# Shaping a minibinder against a bacterial HEPN domain protein

The target is a bacterial HEPN domain-containing protein, or possibly one domain of it: MPDIDAARLFLTAGQRDLQALGNMLDAQAFPLEIFGFHAQQAVEKCLKSRLALAGREIPRSHNIRHLIVLLEEAGITADNLWDLVSLTAFAVQFRYESFEALDDDLDRPALFARIQGLVASCEGLLGE

The starting design is a helical minibinder of 93 residues: SKSKKKKEKIEIIYEFAEKIAEKILEKIDFEDEELLEELANVFLFKIAKYFGLDEIYKMTPEELEKLLEKNEDELFKKLFDIAVKKVKKKLKQ

This is the structural model for those sequences.
Amino acid sequence: MPDIDAARLFLTAGQRDLQALGNMLDAQAFPLEIFGFHAQQAVEKCLKSRLALAGREIPRSHNIRHLIVLLEEAGITADNLWDLVSLTAFAVQFRYESFEALDDDLDRPALFARIQGLVASCEGLLGE
Amino acid sequence: SKSKKKKEKIEIIYEFAEKIAEKILEKIDFEDEELLEELANVFLFKIAKYFGLDEIYKMTPEELEKLLEKNEDELFKKLFDIAVKKVKKKLKQ
């Protein structure tokens, strides 16, 4: 049974993360781990919104790969989401240190636009 | 389709990342299933960034597997330090 209230709650939270991303495009002003964290959160919440609309249980997982598999098991086309799986790394405290040591480059405008499209897709499903 | 090709590539990298994480944790004699999953996800990101997702997506699955195998020793060494730092933080908690 679809849970519209849960889907709206997750979408609202994802929209807030998207708003934060839009304010963090300047890599000189904002560390990669903070941008990456909000990017991961926005994607996670959009996927959880979709699972709620499908009437599925929502795991406490931050693992984007796991959420995509659950969407596929629910019969929802998720093939175009696999490029986002690597964002899971930003959800854990230890990984902040790893990213700062090895990589301070990310195409933030491109990722923001990608996530903006994902949020818009969820908005369309909820009539917003 | 392009989307199915992306899935196949990400799965290949994830399986490789998980194997490397298992080998490292075994080498340092540390067992933690939660940490293993965390390391696999970090390693997935690091490997994808190291070679570039755009370049990875241009490869066949076989070319990607050969690339990972060819670079296994270098990746193991680079990723080993990340795992050691994570274990040290877990022991302090």

The site runs from about N63 to the target's acidic stretch around D103, mixing exposed nonpolar side chains with charged ones. Binder helix 1 lies against target W82 and V85 and makes salt bridges to R65 and E72. Helix 2 crosses target S86, T88, A89 and F90, while helix 4 reaches target F94, E97 and L102.

All structures and binding effects described here are computed, and none has been measured. Each step mutates the current lead, meaning the best design so far, and is judged against it. Mutations are always in the binder.

## 1. L53→Y

Binder L53, on helix 3, only grazes target D83. With tyrosine in its place, the design is a poorer predicted binder, and the starting design remains the lead. The variant cannot be placed reliably on the target. The larger ring may be hard to accommodate, but there are no contacts to confirm this.

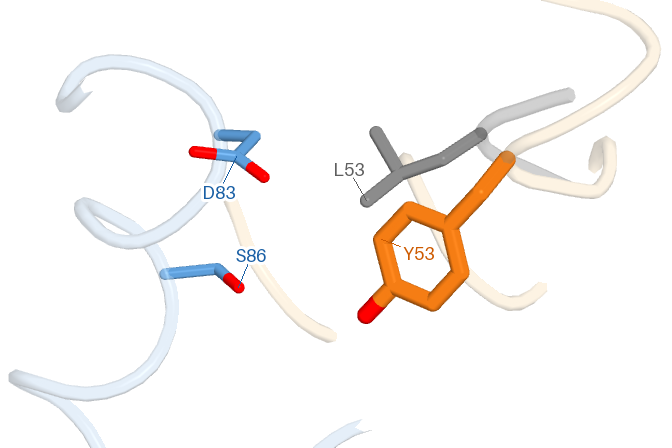
L53→Y is shown near target D83 and S86 with the variant laid onto the earlier pose, the old side chain in gray, the new one in orange and target residues in blue. The close-ups each come from a single predicted structure, whose polar contacts are dashed; the discussion ignores those that don't recur across predictions.

## 2. S3→N/K4→Y

Both positions lie at the start of helix 1, where S3 rests against target D79 and K4 just brushes it. The double mutant is a better predicted binder and becomes the current lead.

N3 reaches target N80 as well as D79, while Y4 stays as peripheral as the lysine was. Far away, binder K85 gains a salt bridge to target E100. The longer amide or a small shift of the whole binder may help, but neither mutation can be credited alone.

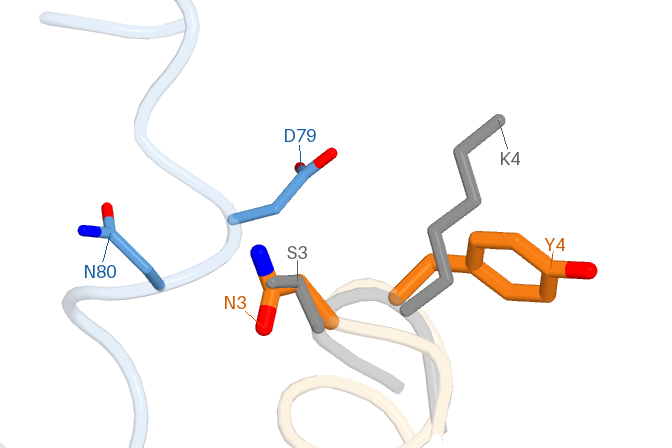
S3→N and K4→Y appear with target D79 and N80.

## 3. K46→R

On helix 2, K46 lies against target F99. Arginine keeps the positive charge and makes neither a better nor a poorer predicted binder, so lysine stays. R46 retains the F99 contact and adds a salt bridge to target D103, and binder K89 now meets target Y96. An exposed ion pair may barely repay the cost of shedding water.

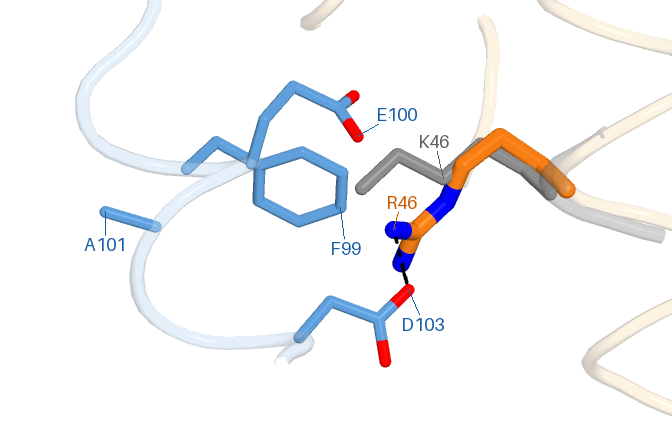
K46→R is drawn with target F99, E100, A101 and D103.

## 4. N3→D

This step puts a negative charge on binder position 3, where asparagine touches target D79 and N80. Predicted binding is about the same, and N3 is kept. D3 holds no steady contact with the target, which suggests that the asparagine's contacts contribute little.

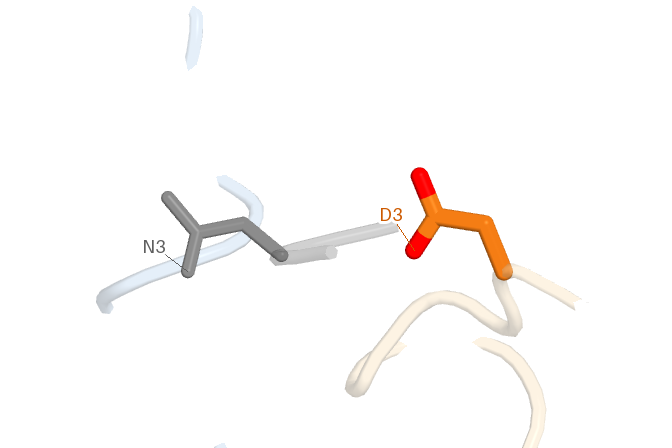
N3→D is shown with the old binder laid onto the new pose and no target residue near enough to draw.

## 5. K85→R

K85, on helix 4, forms a salt bridge with target E100. The arginine variant is a comparable predicted binder and is not adopted. R85 gives up that pairing and only skims target L102, so the bridge is probably dispensable.

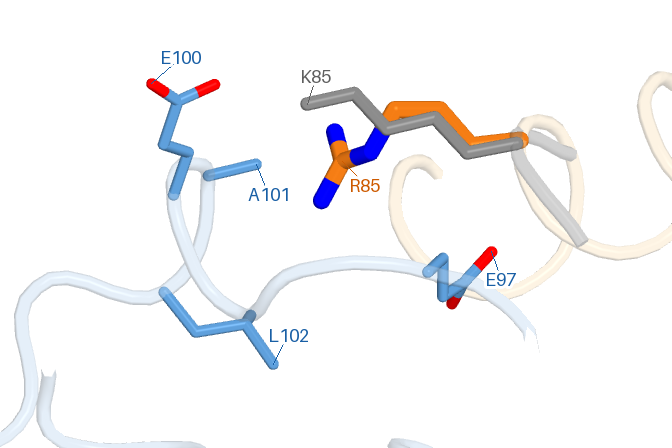
K85→R appears alongside target E97, E100, A101 and L102.

## 6. Y4→F/N41→T

Y4 has only a glancing contact with target D79, whereas N41, on helix 2, sits against target T88. Together the mutations give a far poorer predicted binder, and both are dropped.

No dependable bound arrangement emerges. Position 4 loses just a hydroxyl at the edge of the site, so suspicion falls on threonine, whose branch next to the backbone suits helices poorly. That remains an inference, since the two changes come together.

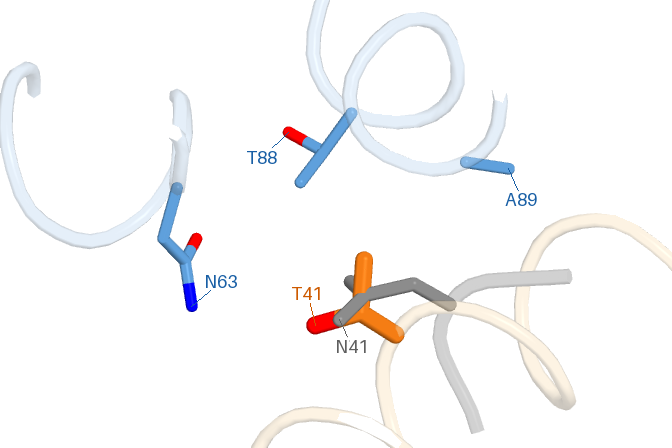
N41→T is shown with target N63, T88 and A89.

## 7. Y4→S

Here the ring of Y4, which hardly reaches target D79, gives way to a small polar side chain. The result is an equally good predicted binder, near enough, and the lead keeps Y4. Serine has the same marginal contact with D79, so the aromatic ring seems unnecessary.

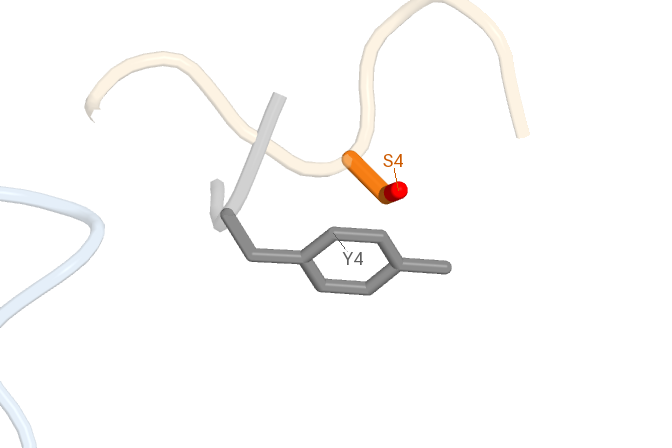
Y4→S is shown with the old binder laid onto the new pose, without any target residue in drawing range.

## 8. E11→P

Within helix 1, E11 makes a salt bridge to target R65 and leans on W82. Proline makes the design a far poorer predicted binder, so E11 stays.

The modelled complex is too uncertain to yield contacts. Proline removes the charge and lacks the backbone NH needed for helical hydrogen bonding, so it plausibly distorts the helix that presents binder K7, I10 and Y14.

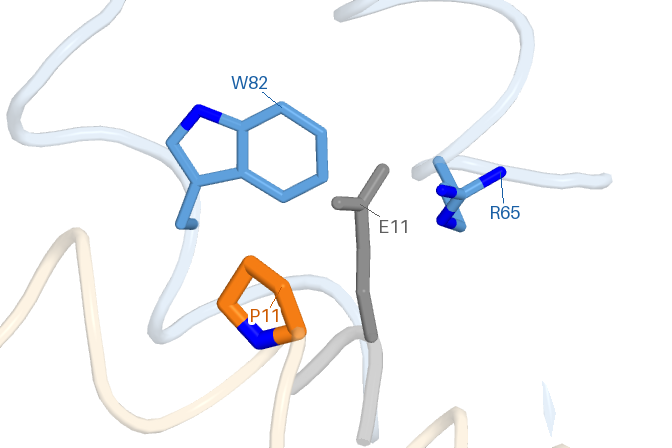
E11→P is drawn beside target R65 and W82.

## 9. K7→Y/F45→I

K7 pairs with target E72 and lies along W82, while F45, on helix 2, nestles against target S86, A89 and F90. This variant is a far poorer predicted binder and is discarded.

It finds no convincing position on the target. Tyrosine cannot replace the lysine's ion pair, and isoleucine lacks the reach and flat face of phenylalanine. Either loss, or both, could be responsible.

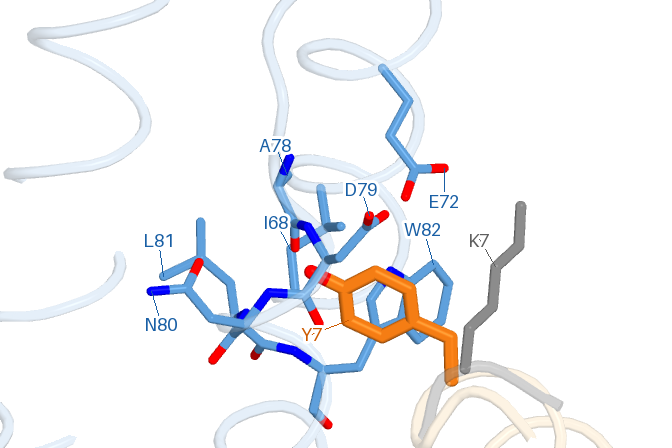
K7→Y appears among target residues including I68, E72, D79 and W82.

## 10. K86→F

In the current lead, K86 on helix 4 makes only faint contact with target V92 and Q93. Phenylalanine yields a far better predicted binder, which becomes the new lead and carries N3 and Y4 with it.

F86 settles against target V92, Q93, Y96, S98 and A101. Helix 2 gains too: binder E34 and E38 form salt bridges with target R95, and binder L35 meets target Y96. The bridge from binder K85 to target E100 is lost. The likely explanation is that a rigid, nonpolar ring covers surface that a flexible, charged lysine cannot bury cheaply, helping the target segment around Y96 fit against both helices.

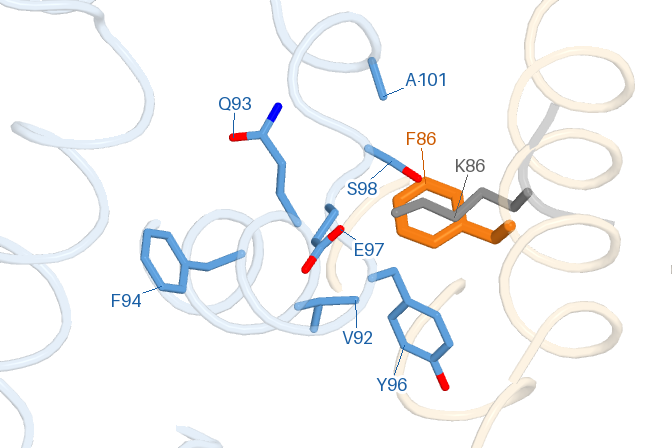
K86→F is shown with target V92, Q93, F94, Y96, E97, S98 and A101.

## 11. I10→K/E38→D

I10 sits on the nonpolar side chains of target W82 and V85. Binder E38 lies against target V92 and Y96, with a hydrogen bond to Y96 and a salt bridge to R95. Changing both produces a far poorer predicted binder, and the lead is unchanged.

D38 preserves the glutamate's interactions. K10 still touches target W82 and gains a salt bridge to D79, but leaves V85. Binder K7 and E11 both come away from W82, and K7 also loses target E72. The damage clusters on helix 1, suggesting that a charge fits this hydrophobic patch badly, although this step alone cannot separate the mutations.

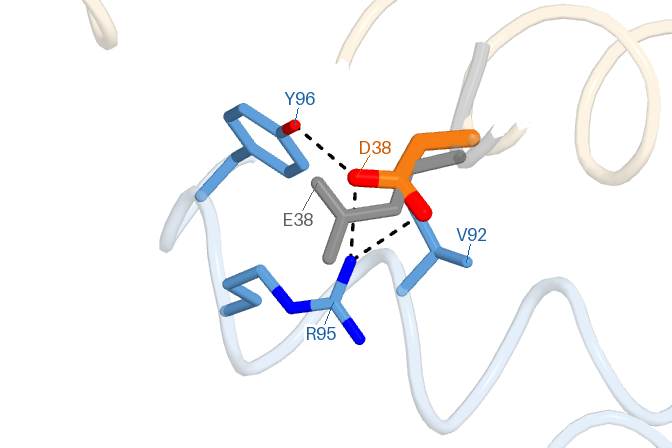
E38→D is drawn with target V92, R95 and Y96.

## 12. Y14→E

Y14, on helix 1, rests against target R65, and glutamate offers that arginine an opposite charge. The variant is a far poorer predicted binder, so tyrosine is retained.

E14 does form the salt bridge, and binder V42 and Y57 pick up target F99 and D83, respectively. However, binder E11 loses target W82, L35 loses target Y96, and E37 loses its hydrogen bond to target N63. The broad ring may support a seating of the binder that the ion pair cannot maintain.

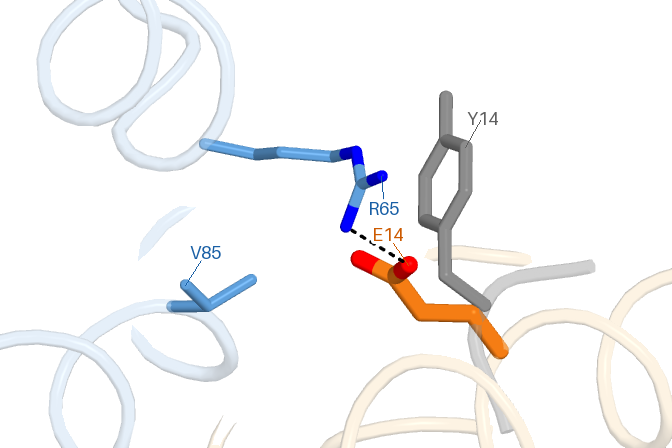
Y14→E appears with target R65 and V85.

## 13. N3→D/N41→H

N3 touches target D79 and N80, and N41 touches target T88. The pair of mutations leaves predicted binding essentially unchanged, and neither is carried forward.

D3 keeps the asparagine's contacts, while H41 stays on T88 and adds a hydrogen bond to target N63. Position 41 can evidently hold a larger polar side chain. Histidine does not branch next to the backbone, which fits the suspicion about threonine in step 6 without proving it.

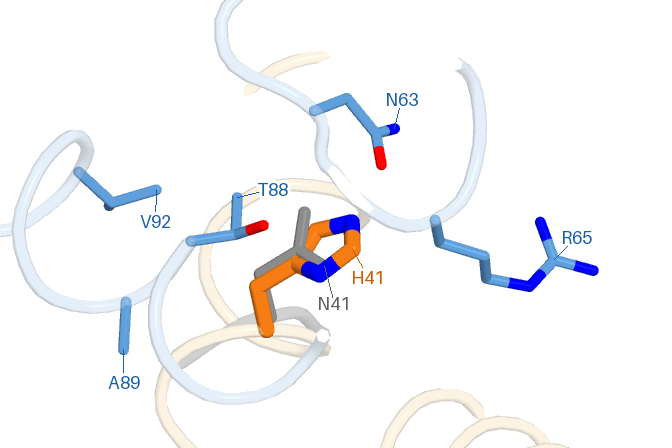
N41→H is shown among target N63, R65, T88, A89 and V92.

## 14. N3→D

The mutation of N3, which contacts target D79 and N80, is now made alone in the lead containing F86. It gives a similar predicted binder, and N3 remains. D3 lies against D79, bringing like charges together. Water may screen their repulsion at this edge of the interface.

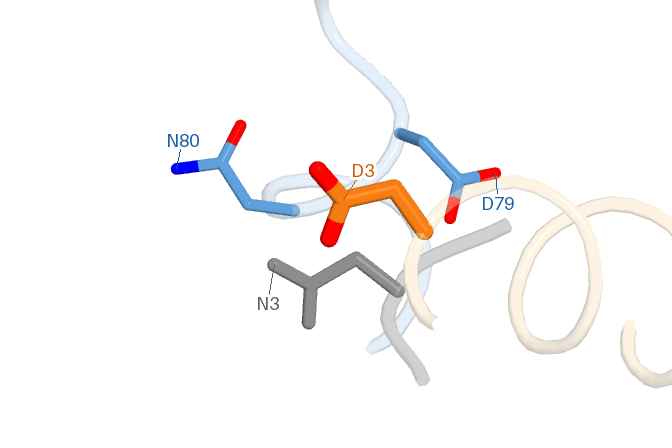
N3→D is drawn next to target D79 and N80.

## 15. Y4→K/E34→Q

Y4 brushes target D79, and E34, on helix 2, has a salt bridge to target R95. The double mutant is no better or poorer as a predicted binder, so the lead stands.

K4 scarcely reaches D79, and the neutral Q34 only grazes R95. The lost bridge may matter little because binder E38 also pairs with that arginine.

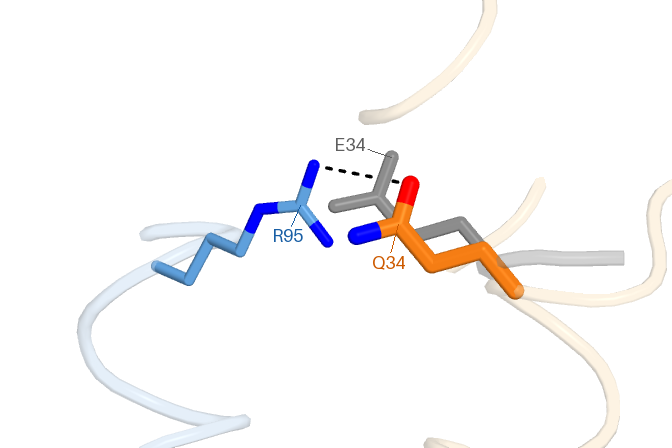
E34→Q appears with target R95.

## 16. E38→D

This step shortens E38, the partner of target V92, R95 and Y96, while leaving binder I10 intact. Predicted binding stays about level, and E38 is kept.

D38 maintains the packing, salt bridge and hydrogen bond. Binder F86 slips off target Q93 and A101, and binder K89 loses a hydrogen bond to the backbone of target E97, at no evident cost. Since aspartate is tolerated alone, the large loss in step 11 most likely comes from I10→K, by itself or in combination.

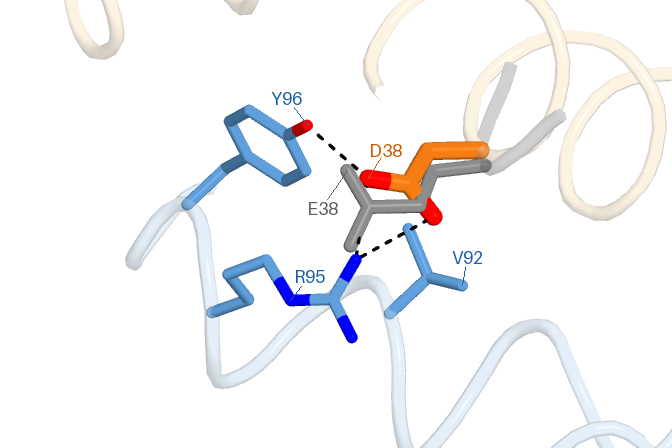
E38→D is shown beside target V92, R95 and Y96.

## What this target wants from a binder

The best design overall is the lead from step 10. It carries S3→N/K4→Y/K86→F and is a far better predicted binder than the start, with a confidently modelled interface.

Its sequence is: SKNYKKKEKIEIIYEFAEKIAEKILEKIDFEDEELLEELANVFLFKIAKYFGLDEIYKMTPEELEKLLEKNEDELFKKLFDIAVKFVKKKLKQ

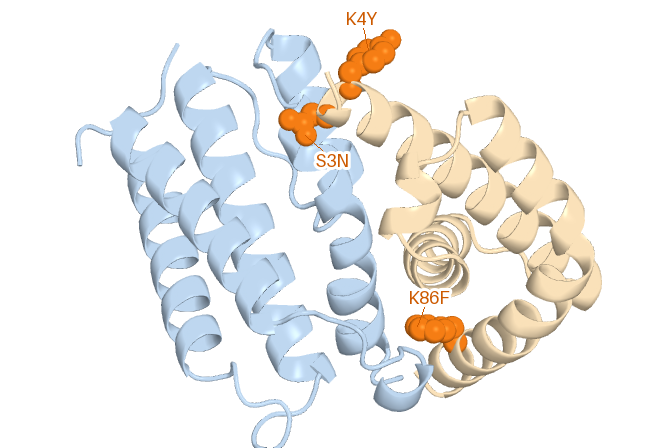
The whole final complex is shown with the target in pale blue, the binder in pale orange and the side chains that differ from the start as orange spheres.

The predictions favor nonpolar side chains spread across the site. The clearest case is phenylalanine at binder position 86, against the target surface around V92 and Y96. They also support keeping a hydrophobic residue at position 10, on target W82 and V85, and tyrosine at 14, against target R65. Binder F45, on target A89 and F90, and binder K7, paired with target E72, look worth preserving, though they are only changed together.

The polar contacts allow more freedom. Either acidic residue at binder position 38 serves target R95 and Y96, and position 41 accepts asparagine or histidine. Positions 3, 4, 34, 46 and 85 tolerate the alternatives tried.

The predictions disfavor proline within helix 1, glutamate at 14, tyrosine at 53 and probably a charge at 10, with threonine at 41 also under suspicion. An added salt bridge is no guarantee of better predicted binding here, especially when it comes at the expense of packing.